# Design review: a nanobody against the toxin RelE

An arginine projecting from a helix was the most distinctive residue of this site on RelE, an addiction module toxin from Bacteroidota. It offered a charged tip for polar partners and a long aliphatic stem for packing. Beside it lay a hydrophobic patch, bordered by a second helix and a short stretch of strand.

Target sequence: MSYSLRTIPSFDRDAKRLAKRYRSLRDDLSRLARELQQDPLQGTDLGGGIRKIRLSIASKQSGKRSGARVIVHVELLAQPDGGTVCFLALYDKSDRSTISDNAIRQLLIEAGII

Starting nanobody (VHH): QLQLVETGGGLVKPGGSLRLSCVVSGFPIALEMMAWVRQAPGKELEWVSSIDLVSGDTYYEDSVKGRFTISTDNAKNTLYLQMSSLKPEDTAVYYCARVGGNDPRGPFDHWGQGTQVTVSS

In silico complex, binder last:
Amino acid sequence: MSYSLRTIPSFDRDAKRLAKRYRSLRDDLSRLARELQQDPLQGTDLGGGIRKIRLSIASKQSGKRSGARVIVHVELLAQPDGGTVCFLALYDKSDRSTISDNAIRQLLIEAGII
Amino acid sequence: QLQLVETGGGLVKPGGSLRLSCVVSGFPIALEMMAWVRQAPGKELEWVSSIDLVSGDTYYEDSVKGRFTISTDNAKNTLYLQMSSLKPEDTAVYYCARVGGNDPRGPFDHWGQGTQVTVSS
Repeated sequence: MSYSLRTIPSFDRDAKRLAKRYRSLRDDLSRLARELQQDPLQGTDLGGGIRKIRLSIASKQSGKRSGARVIVHVELLAQPDGGTVCFLALYDKSDRSTISDNAIRQLLIEAGII
Repeated sequence: QLQLVETGGGLVKPGGSLRLSCVVSGFPIALEMMAWVRQAPGKELEWVSSIDLVSGDTYYEDSVKGRFTISTDNAKNTLYLQMSSLKPEDTAVYYCARVGGNDPRGPFDHWGQGTQVTVSS
């Protein structure tokens, strides 16, 4: 059993921007996507089905709080074998320490979730 | 279920154009590297073009550079190949595929059924 995955334009732009900085980014994201298809309830629960997940970037040589954050929305279906993971945002911790509730709300509107 | 479905093939005269489409279901292409691969009658599979959807980088086999353009519409989860200035040697079955690793030329781990392109007078 696995979850369906999708992205939104804002996430796609984020990923394109970071891929210019980190050559491993596609591999890193692909690995995370496979993990989320099997277990989507990872990372920090921000409420409302929103999760903030640490992405280890193989080509980034930073120490302790290195890497990026992926914001996803998980929709659980009533069926035992299903749901959808929507990738909302991706940011480098060196550029921004957190993401605001208003920014997340705008991404949910773009995704058609609210 | 992961599916790749190609459409848009047909018969076209030399110098003509076609646009191939590949509708993907079961995963978002925006996290993948996708490719077009072709097989002419009696020939081996030939890689044509790839696009890394995370980075936006595109790659082309030398004989199609300047004539073919790979693109996507991520909202429709669809891969395209715009073919222009078609030549008889472009006659082949064209397959949509997902690249399995970091090499845009393959290997490929998922394939569509193919669509026939025939370029003839």

Numbering is sequential along each chain and follows no antibody scheme. Every structure here, like every gain, loss or tie, was a computed estimate and not a measurement.

In the starting model that arginine, target R26, formed a salt bridge with binder D52 in CDR2 and rested against M33 in CDR1. It also hydrogen-bonded to N102 and the backbone of G101 in CDR3. Binder L31 and V54 covered the hydrophobic patch, binder P28 and A30 lay along the strand, and framework N74 hydrogen-bonded to target D12. Each step changed the incumbent, meaning the best design up to that point.

## Step 1: A30L

A30L in the binder was predicted to be on par with the incumbent. In CDR1, A30 had packed against target T7, whereas leucine only grazed it. Binder L31 also lost contact with target F11, and binder V54 with target L25. The extra bulk apparently found no useful surface to cover, and A30 was retained.

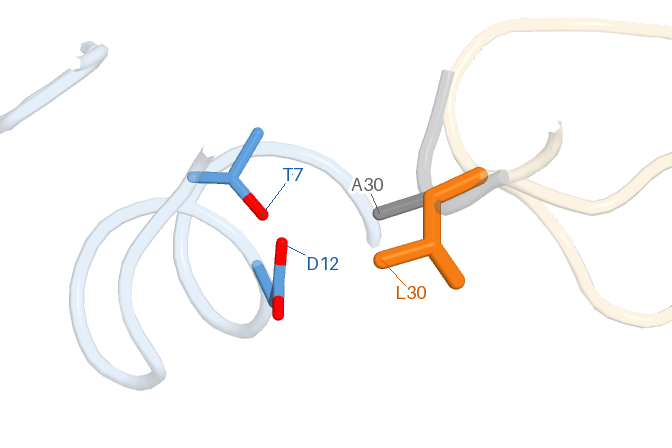
A30L near target T7 and D12, with the old side chain in gray, the new one in orange and target residues in blue. Dashes in these pictures mark polar contacts in a single prediction; the text goes by what most predictions agree on, which may be fewer bonds.

## Step 2: V54A

The V54A variant was predicted to engage the target far less strongly than the incumbent did. From CDR2, V54 had nestled among target A15, L25, R26 and L29, but with alanine the binder could not be placed reliably. Removing two methyl groups probably left this largely nonpolar hollow underfilled. V54 stayed.

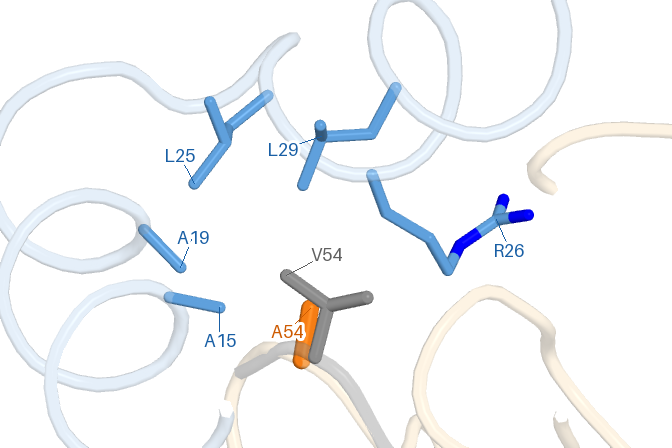
V54A among target A15, A19, L25, R26 and L29.

## Step 3: D52E + N102G

When D52E + N102G was introduced into the incumbent, predicted binding weakened. Binder D52 and N102 had both made polar contacts with target R26, and the variant had no dependable pose. Glutamate kept the charge but moved it outward by a methylene, while glycine removed the amide altogether. Either could have disturbed the hold on the arginine, and neither was kept.

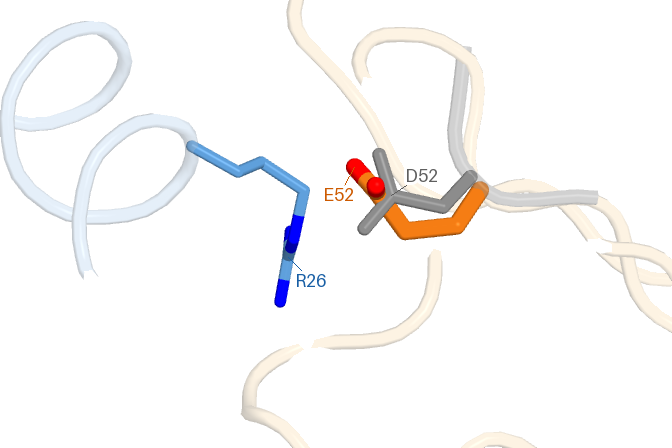
D52E beside target R26.

## Step 4: S55A

With S55A applied, binding was expected to persist essentially unchanged. This CDR2 position only brushed target K16 and A19, whether it held serine or alanine. The hydroxyl therefore seemed to contribute little at the rim of the site. The incumbent kept S55.

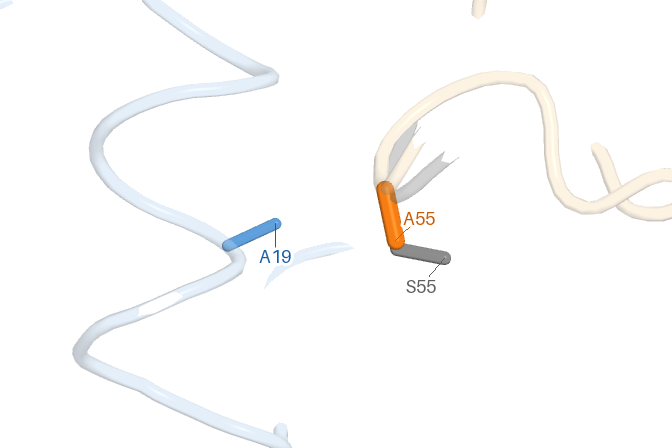
S55A next to target A19.

## Step 5: L31E + N102V

The L31E + N102V change hurt predicted binding badly. In CDR1, L31 had packed against target T7, F11, L29 and F87, while binder N102 had hydrogen-bonded to target R26. No convincing complex emerged for the variant. Burying a carboxylate among nonpolar groups is costly, and a valine side chain cannot hydrogen-bond, so both changes were plausible causes. The pair was discarded.

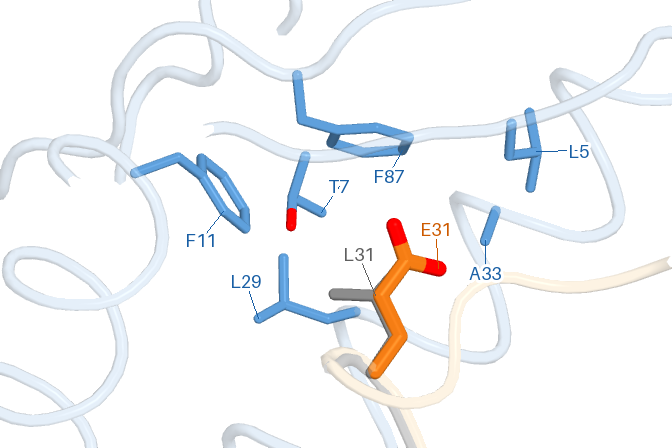
L31E, laid onto the earlier design's pose, with target L5, T7, F11, L29, A33 and F87.

## Step 6: D52G

For D52G, the computed result was a loss of binding relative to the incumbent. Glycine removed the CDR2 carboxylate that had paired with target R26, and the binder's position became uncertain. Made alone, this change showed that D52 mattered in its own right. The salt bridge was the likeliest reason, although glycine may also have loosened the loop. D52 remained.

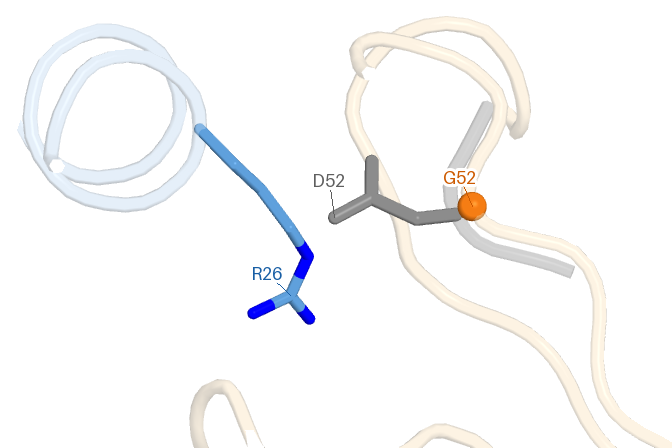
D52G beside target R26.

## Step 7: M33Q

M33Q gave a binder that was predicted to match the incumbent. Glutamine at this CDR1 position lay against target R26, as methionine had. Both side chains are uncharged, flexible and similar in length, which suggested that the contact did not depend on the sulfur. With nothing gained, M33 stayed.

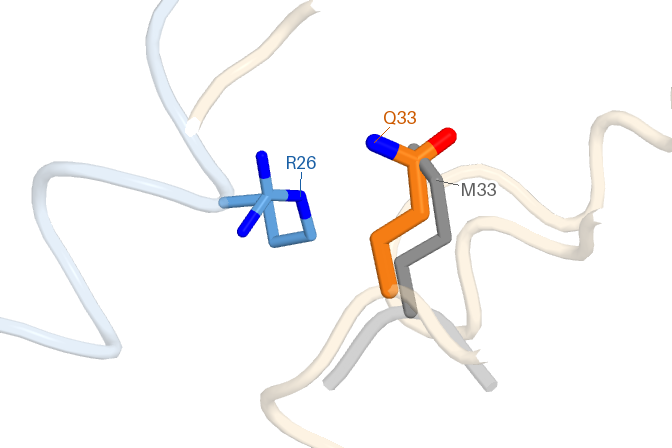
M33Q beside target R26.

## Step 8: E32K

The E32K variant was modelled as engaging the target less strongly than the incumbent did. In CDR1, E32 had made only glancing contact with target R26 and S30, yet with lysine no trustworthy pose was found. Such light contacts did not explain the loss, though reversing a charge near an arginine could have been unfavorable. The change was dropped.

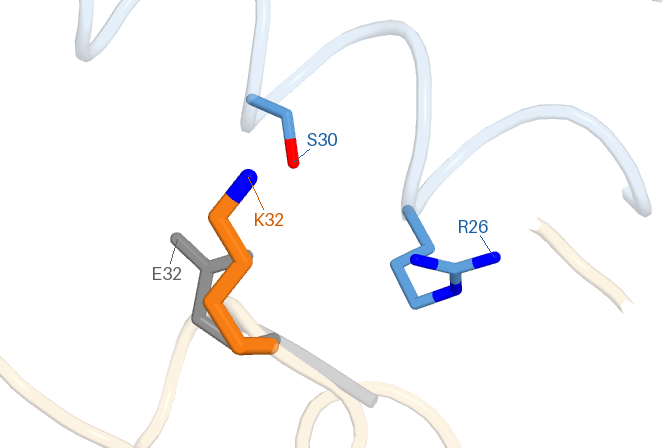
E32K near target R26 and S30.

## Step 9: D52W + N102R

Introducing D52W + N102R weakened predicted binding. The binder's salt-bridging aspartate and hydrogen-bonding asparagine, both partners of target R26, gave way to a bulky ring and a positive charge, and the complex became ill defined. Crowding and repulsion were possible, but step 6 suggested that losing the aspartate could have been enough. The incumbent stood.

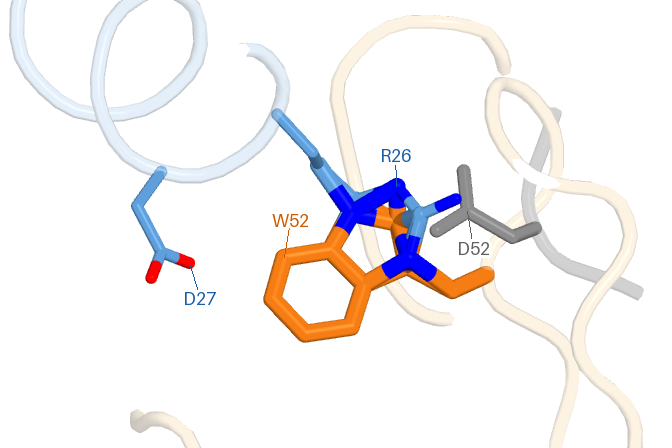
D52W near target R26 and D27.

## Step 10: P28Y

With P28Y applied, binding was expected to strengthen. In CDR1, P28 had packed against target L5 and R6, and tyrosine extended that contact to target T7. The broad aromatic ring probably covered the strand better than proline could.

The gain came even though binder L31 lost its packing with target F11 and L29, and binder V54 with target L25. The Y28 variant became the incumbent.

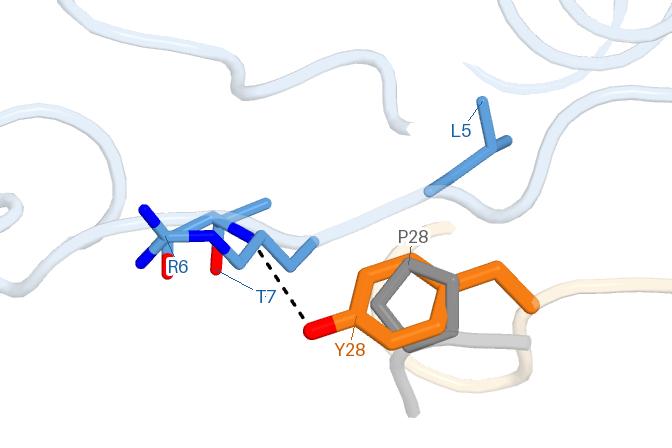
P28Y alongside target L5, R6 and T7.

## Step 11: L31D + V54L

The L31D + V54L change sharply reduced predicted binding. In the new incumbent, binder L31 had touched target F87, and binder V54 had packed against target A15, R26 and L29. The variant could not be positioned with confidence. Aspartate brought charge to a nonpolar area, as glutamate had in step 5, while leucine may have fitted the valine's hollow poorly. Their effects could not be separated, and both were set aside.

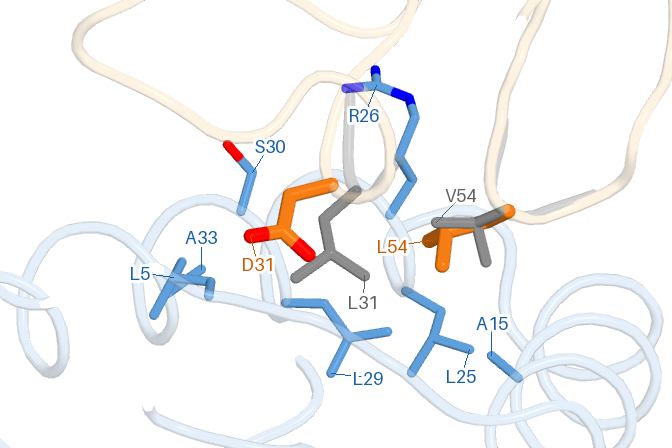
L31D + V54L, laid onto the earlier design's pose, with target L5, A15, L25, R26, L29, S30 and A33.

## Step 12: E32L

For E32L, the estimate was a large loss of binding relative to the incumbent. Binder E32 had by now formed a hydrogen bond with target S30 and a salt bridge with target R34. A leucine side chain could supply neither, and no reliable arrangement was found.

Those bonds were probably not the whole explanation, since replacing E32 had also hurt in step 8, when they were absent. E32 was retained.

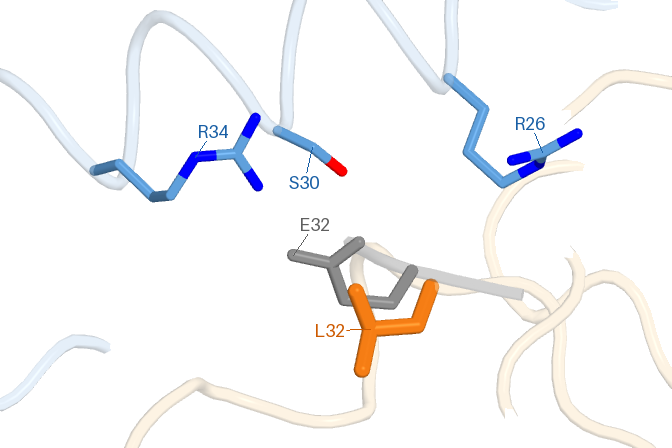
E32L near target R26, S30 and R34.

## Step 13: M33K + G101Q

M33K + G101Q was predicted to make a far poorer binder than the incumbent. Binder M33 had rested against target R26 while the backbone of binder G101 hydrogen-bonded to it, and the variant's pose was unresolved. Lysine would have put a like charge beside the arginine, where neutral glutamine had been tolerated. A side chain at position 101 might also have strained CDR3. Neither cause was isolated, and neither change went forward.

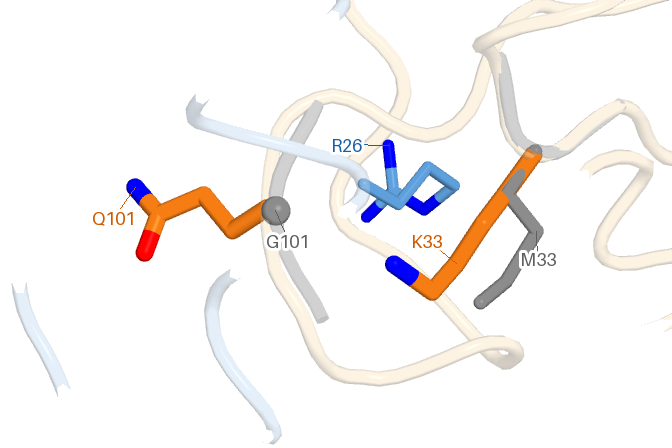
M33K + G101Q, laid onto the earlier design's pose, around target R26.

## Step 14: N102D

The N102D variant was computed to engage the target less strongly than the incumbent did. An acid might have seemed a natural partner for target R26, but the aspartate scarcely reached it, whereas the CDR3 asparagine had made a hydrogen bond. The neighboring target D27 may have repelled the new charge, making a neutral amide the better fit. N102 stayed.

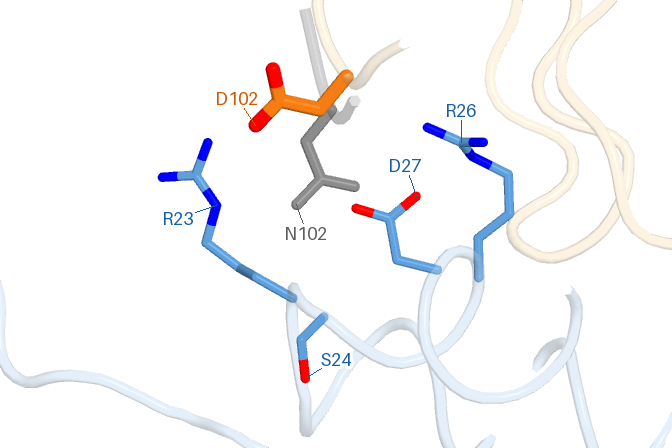
N102D near target R23, S24, R26 and D27.

## Step 15: Y28W + G101L

When Y28W + G101L was introduced, predicted binding improved. Binder W28 kept the packing against target L5, R6 and T7 and added a hydrogen bond to T7. Binder L101 preserved the backbone hydrogen bond that glycine had made to target R26.

Elsewhere, binder L31 exchanged target F87 for T7, binder V54 regained target L25, and framework N74 recovered its hydrogen bond to target D12. Binder E32 lost its bonds to target S30 and R34. The new contact pointed toward tryptophan, but this step alone could not assign the credit. Both changes entered the incumbent.

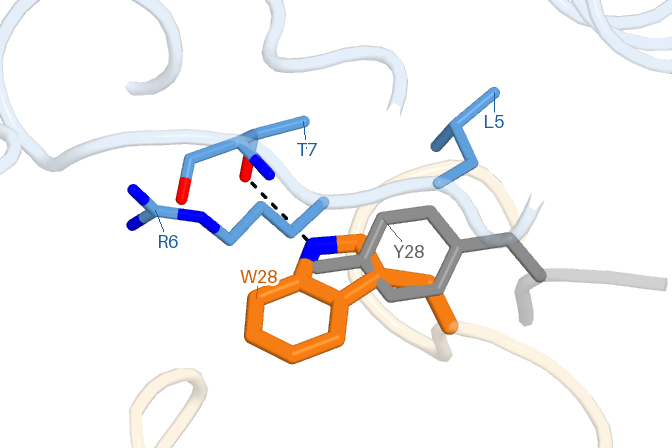
Y28W alongside target L5, R6 and T7.

## Step 16: L101G

With L101G applied, binding was expected to strengthen further. The CDR3 backbone hydrogen bond to target R26 persisted, and binder V54 gained a backbone-to-backbone hydrogen bond with target K16. Position 101 appeared to work through its main chain, and glycine may have let the loop settle more easily.

This variant became the incumbent. It differed from the step 10 design only by Y28W, which identified tryptophan as the helpful change in step 15.

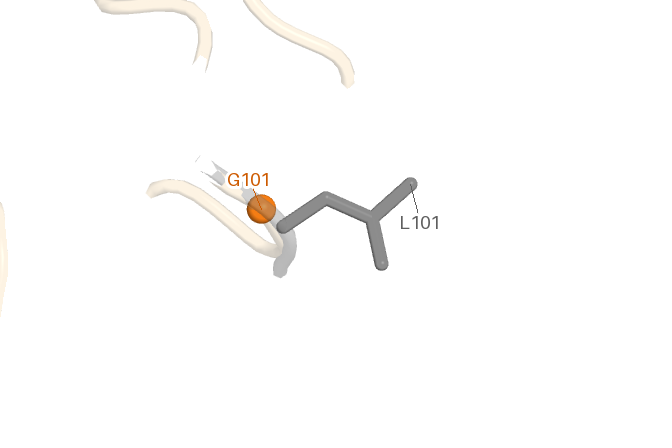
L101G, with no target residue close enough to be drawn.

## Step 17: E32L + L53G

The E32L + L53G change was very damaging to predicted binding. Binder E32 had only skimmed target R26, and L53 in CDR2 had no consistent target contact, yet the variant yielded no credible pose. Direct contacts did not account for this. Glycine might have destabilized the loop carrying D52 and V54, but E32L alone had already caused a large loss in step 12. The incumbent was unchanged.

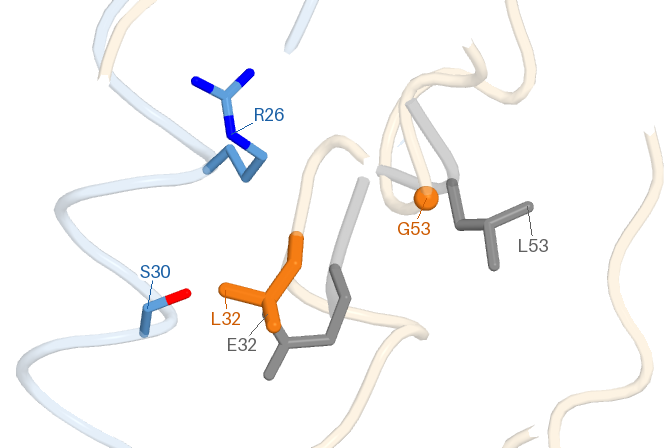
E32L + L53G with target R26 and S30.

## Step 18: V54T

For V54T, the prediction was a large loss of binding relative to the incumbent. Binder V54 had packed against target A15, L25, R26 and L29, with its backbone bonded to that of target K16. Threonine has nearly the same shape, yet the binder no longer had a well-defined position. Together with step 2, this suggested that the hollow needed both the bulk and the nonpolar surface of valine, which was kept.

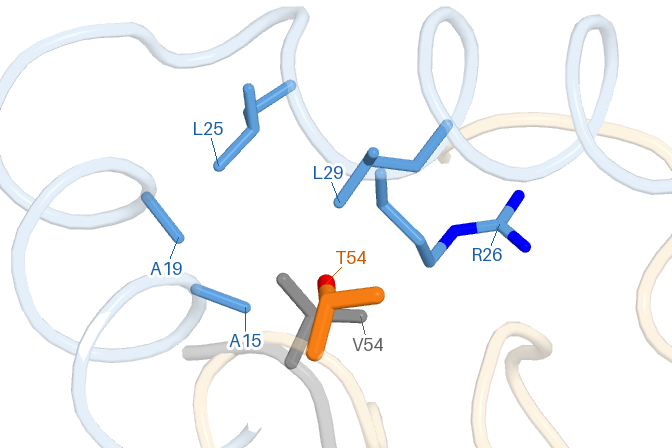
V54T among target A15, A19, L25, R26 and L29.

## Step 19: E32L

E32L, made alone in the W28 background, was predicted to give a far poorer binder than the incumbent. Binder E32 had made only marginal contact with target R26, but leucine again left the pose in doubt. L53G was thus not needed to produce a loss like that of step 17. The contacts offered no explanation, though longer-range attraction to the target's arginines or a role in shaping CDR1 would fit every change tried here. E32 stayed.

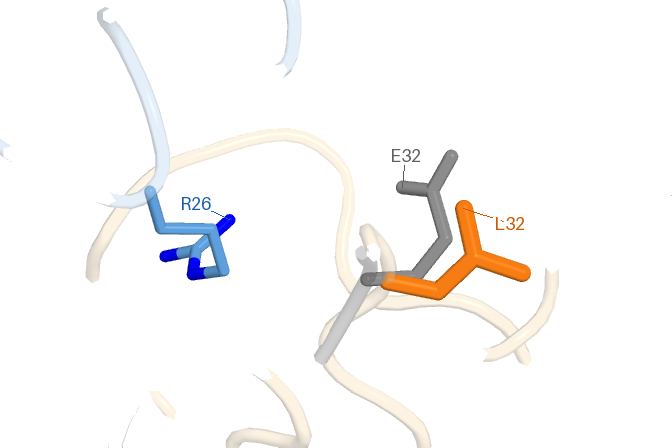
E32L, laid onto the earlier design's pose, near target R26.

## The best design

The step 16 design ranked highest, with predicted binding far better than that of the start. Its only net change was P28W, and its interface was modelled with confidence.

Final sequence: QLQLVETGGGLVKPGGSLRLSCVVSGFWIALEMMAWVRQAPGKELEWVSSIDLVSGDTYYEDSVKGRFTISTDNAKNTLYLQMSSLKPEDTAVYYCARVGGNDPRGPFDHWGQGTQVTVSS

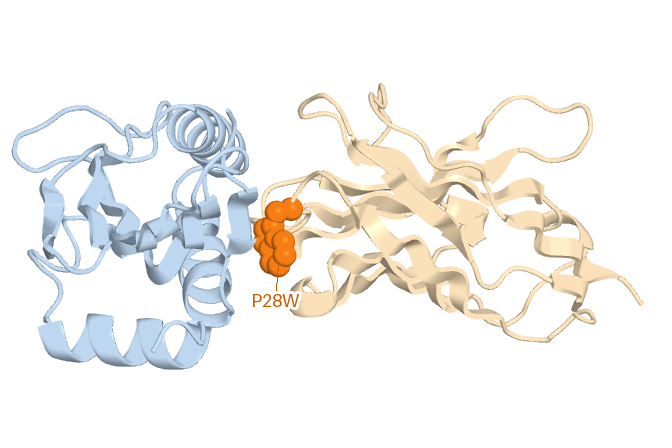
The whole final complex, with the target in pale blue, the binder in pale orange and the side chain changed by P28W as orange spheres.

## What this target wants from a binder

Along the target strand at L5, R6 and T7, the predictions favored a large aromatic residue at binder position 28, with tryptophan ahead of tyrosine and tyrosine ahead of proline. Extra bulk at binder position 30 brought no benefit.

Over the hydrophobic patch they favored well-fitted nonpolar side chains. Binder V54 sat among target A15, L25, R26 and L29, and tolerated neither shrinking nor a hydroxyl. Binder L31 finished against target L5, T7, F11 and L29, with a backbone hydrogen bond to target S30. Acids at position 31 fared badly, although they were tried only in paired changes.

Around target R26, the favored binder residues were an aspartate at 52, an uncharged methionine or glutamine at 33, a glycine at 101 and an asparagine at 102, which in the final model also hydrogen-bonded to target D27. Framework N74 bonded to target D12 but was never varied.

The predictions argued against removing the binder's acid at 52, adding one at 102 and, less certainly, placing positive charge near target R26. They also consistently favored keeping binder E32, even when it made almost no contact with the target.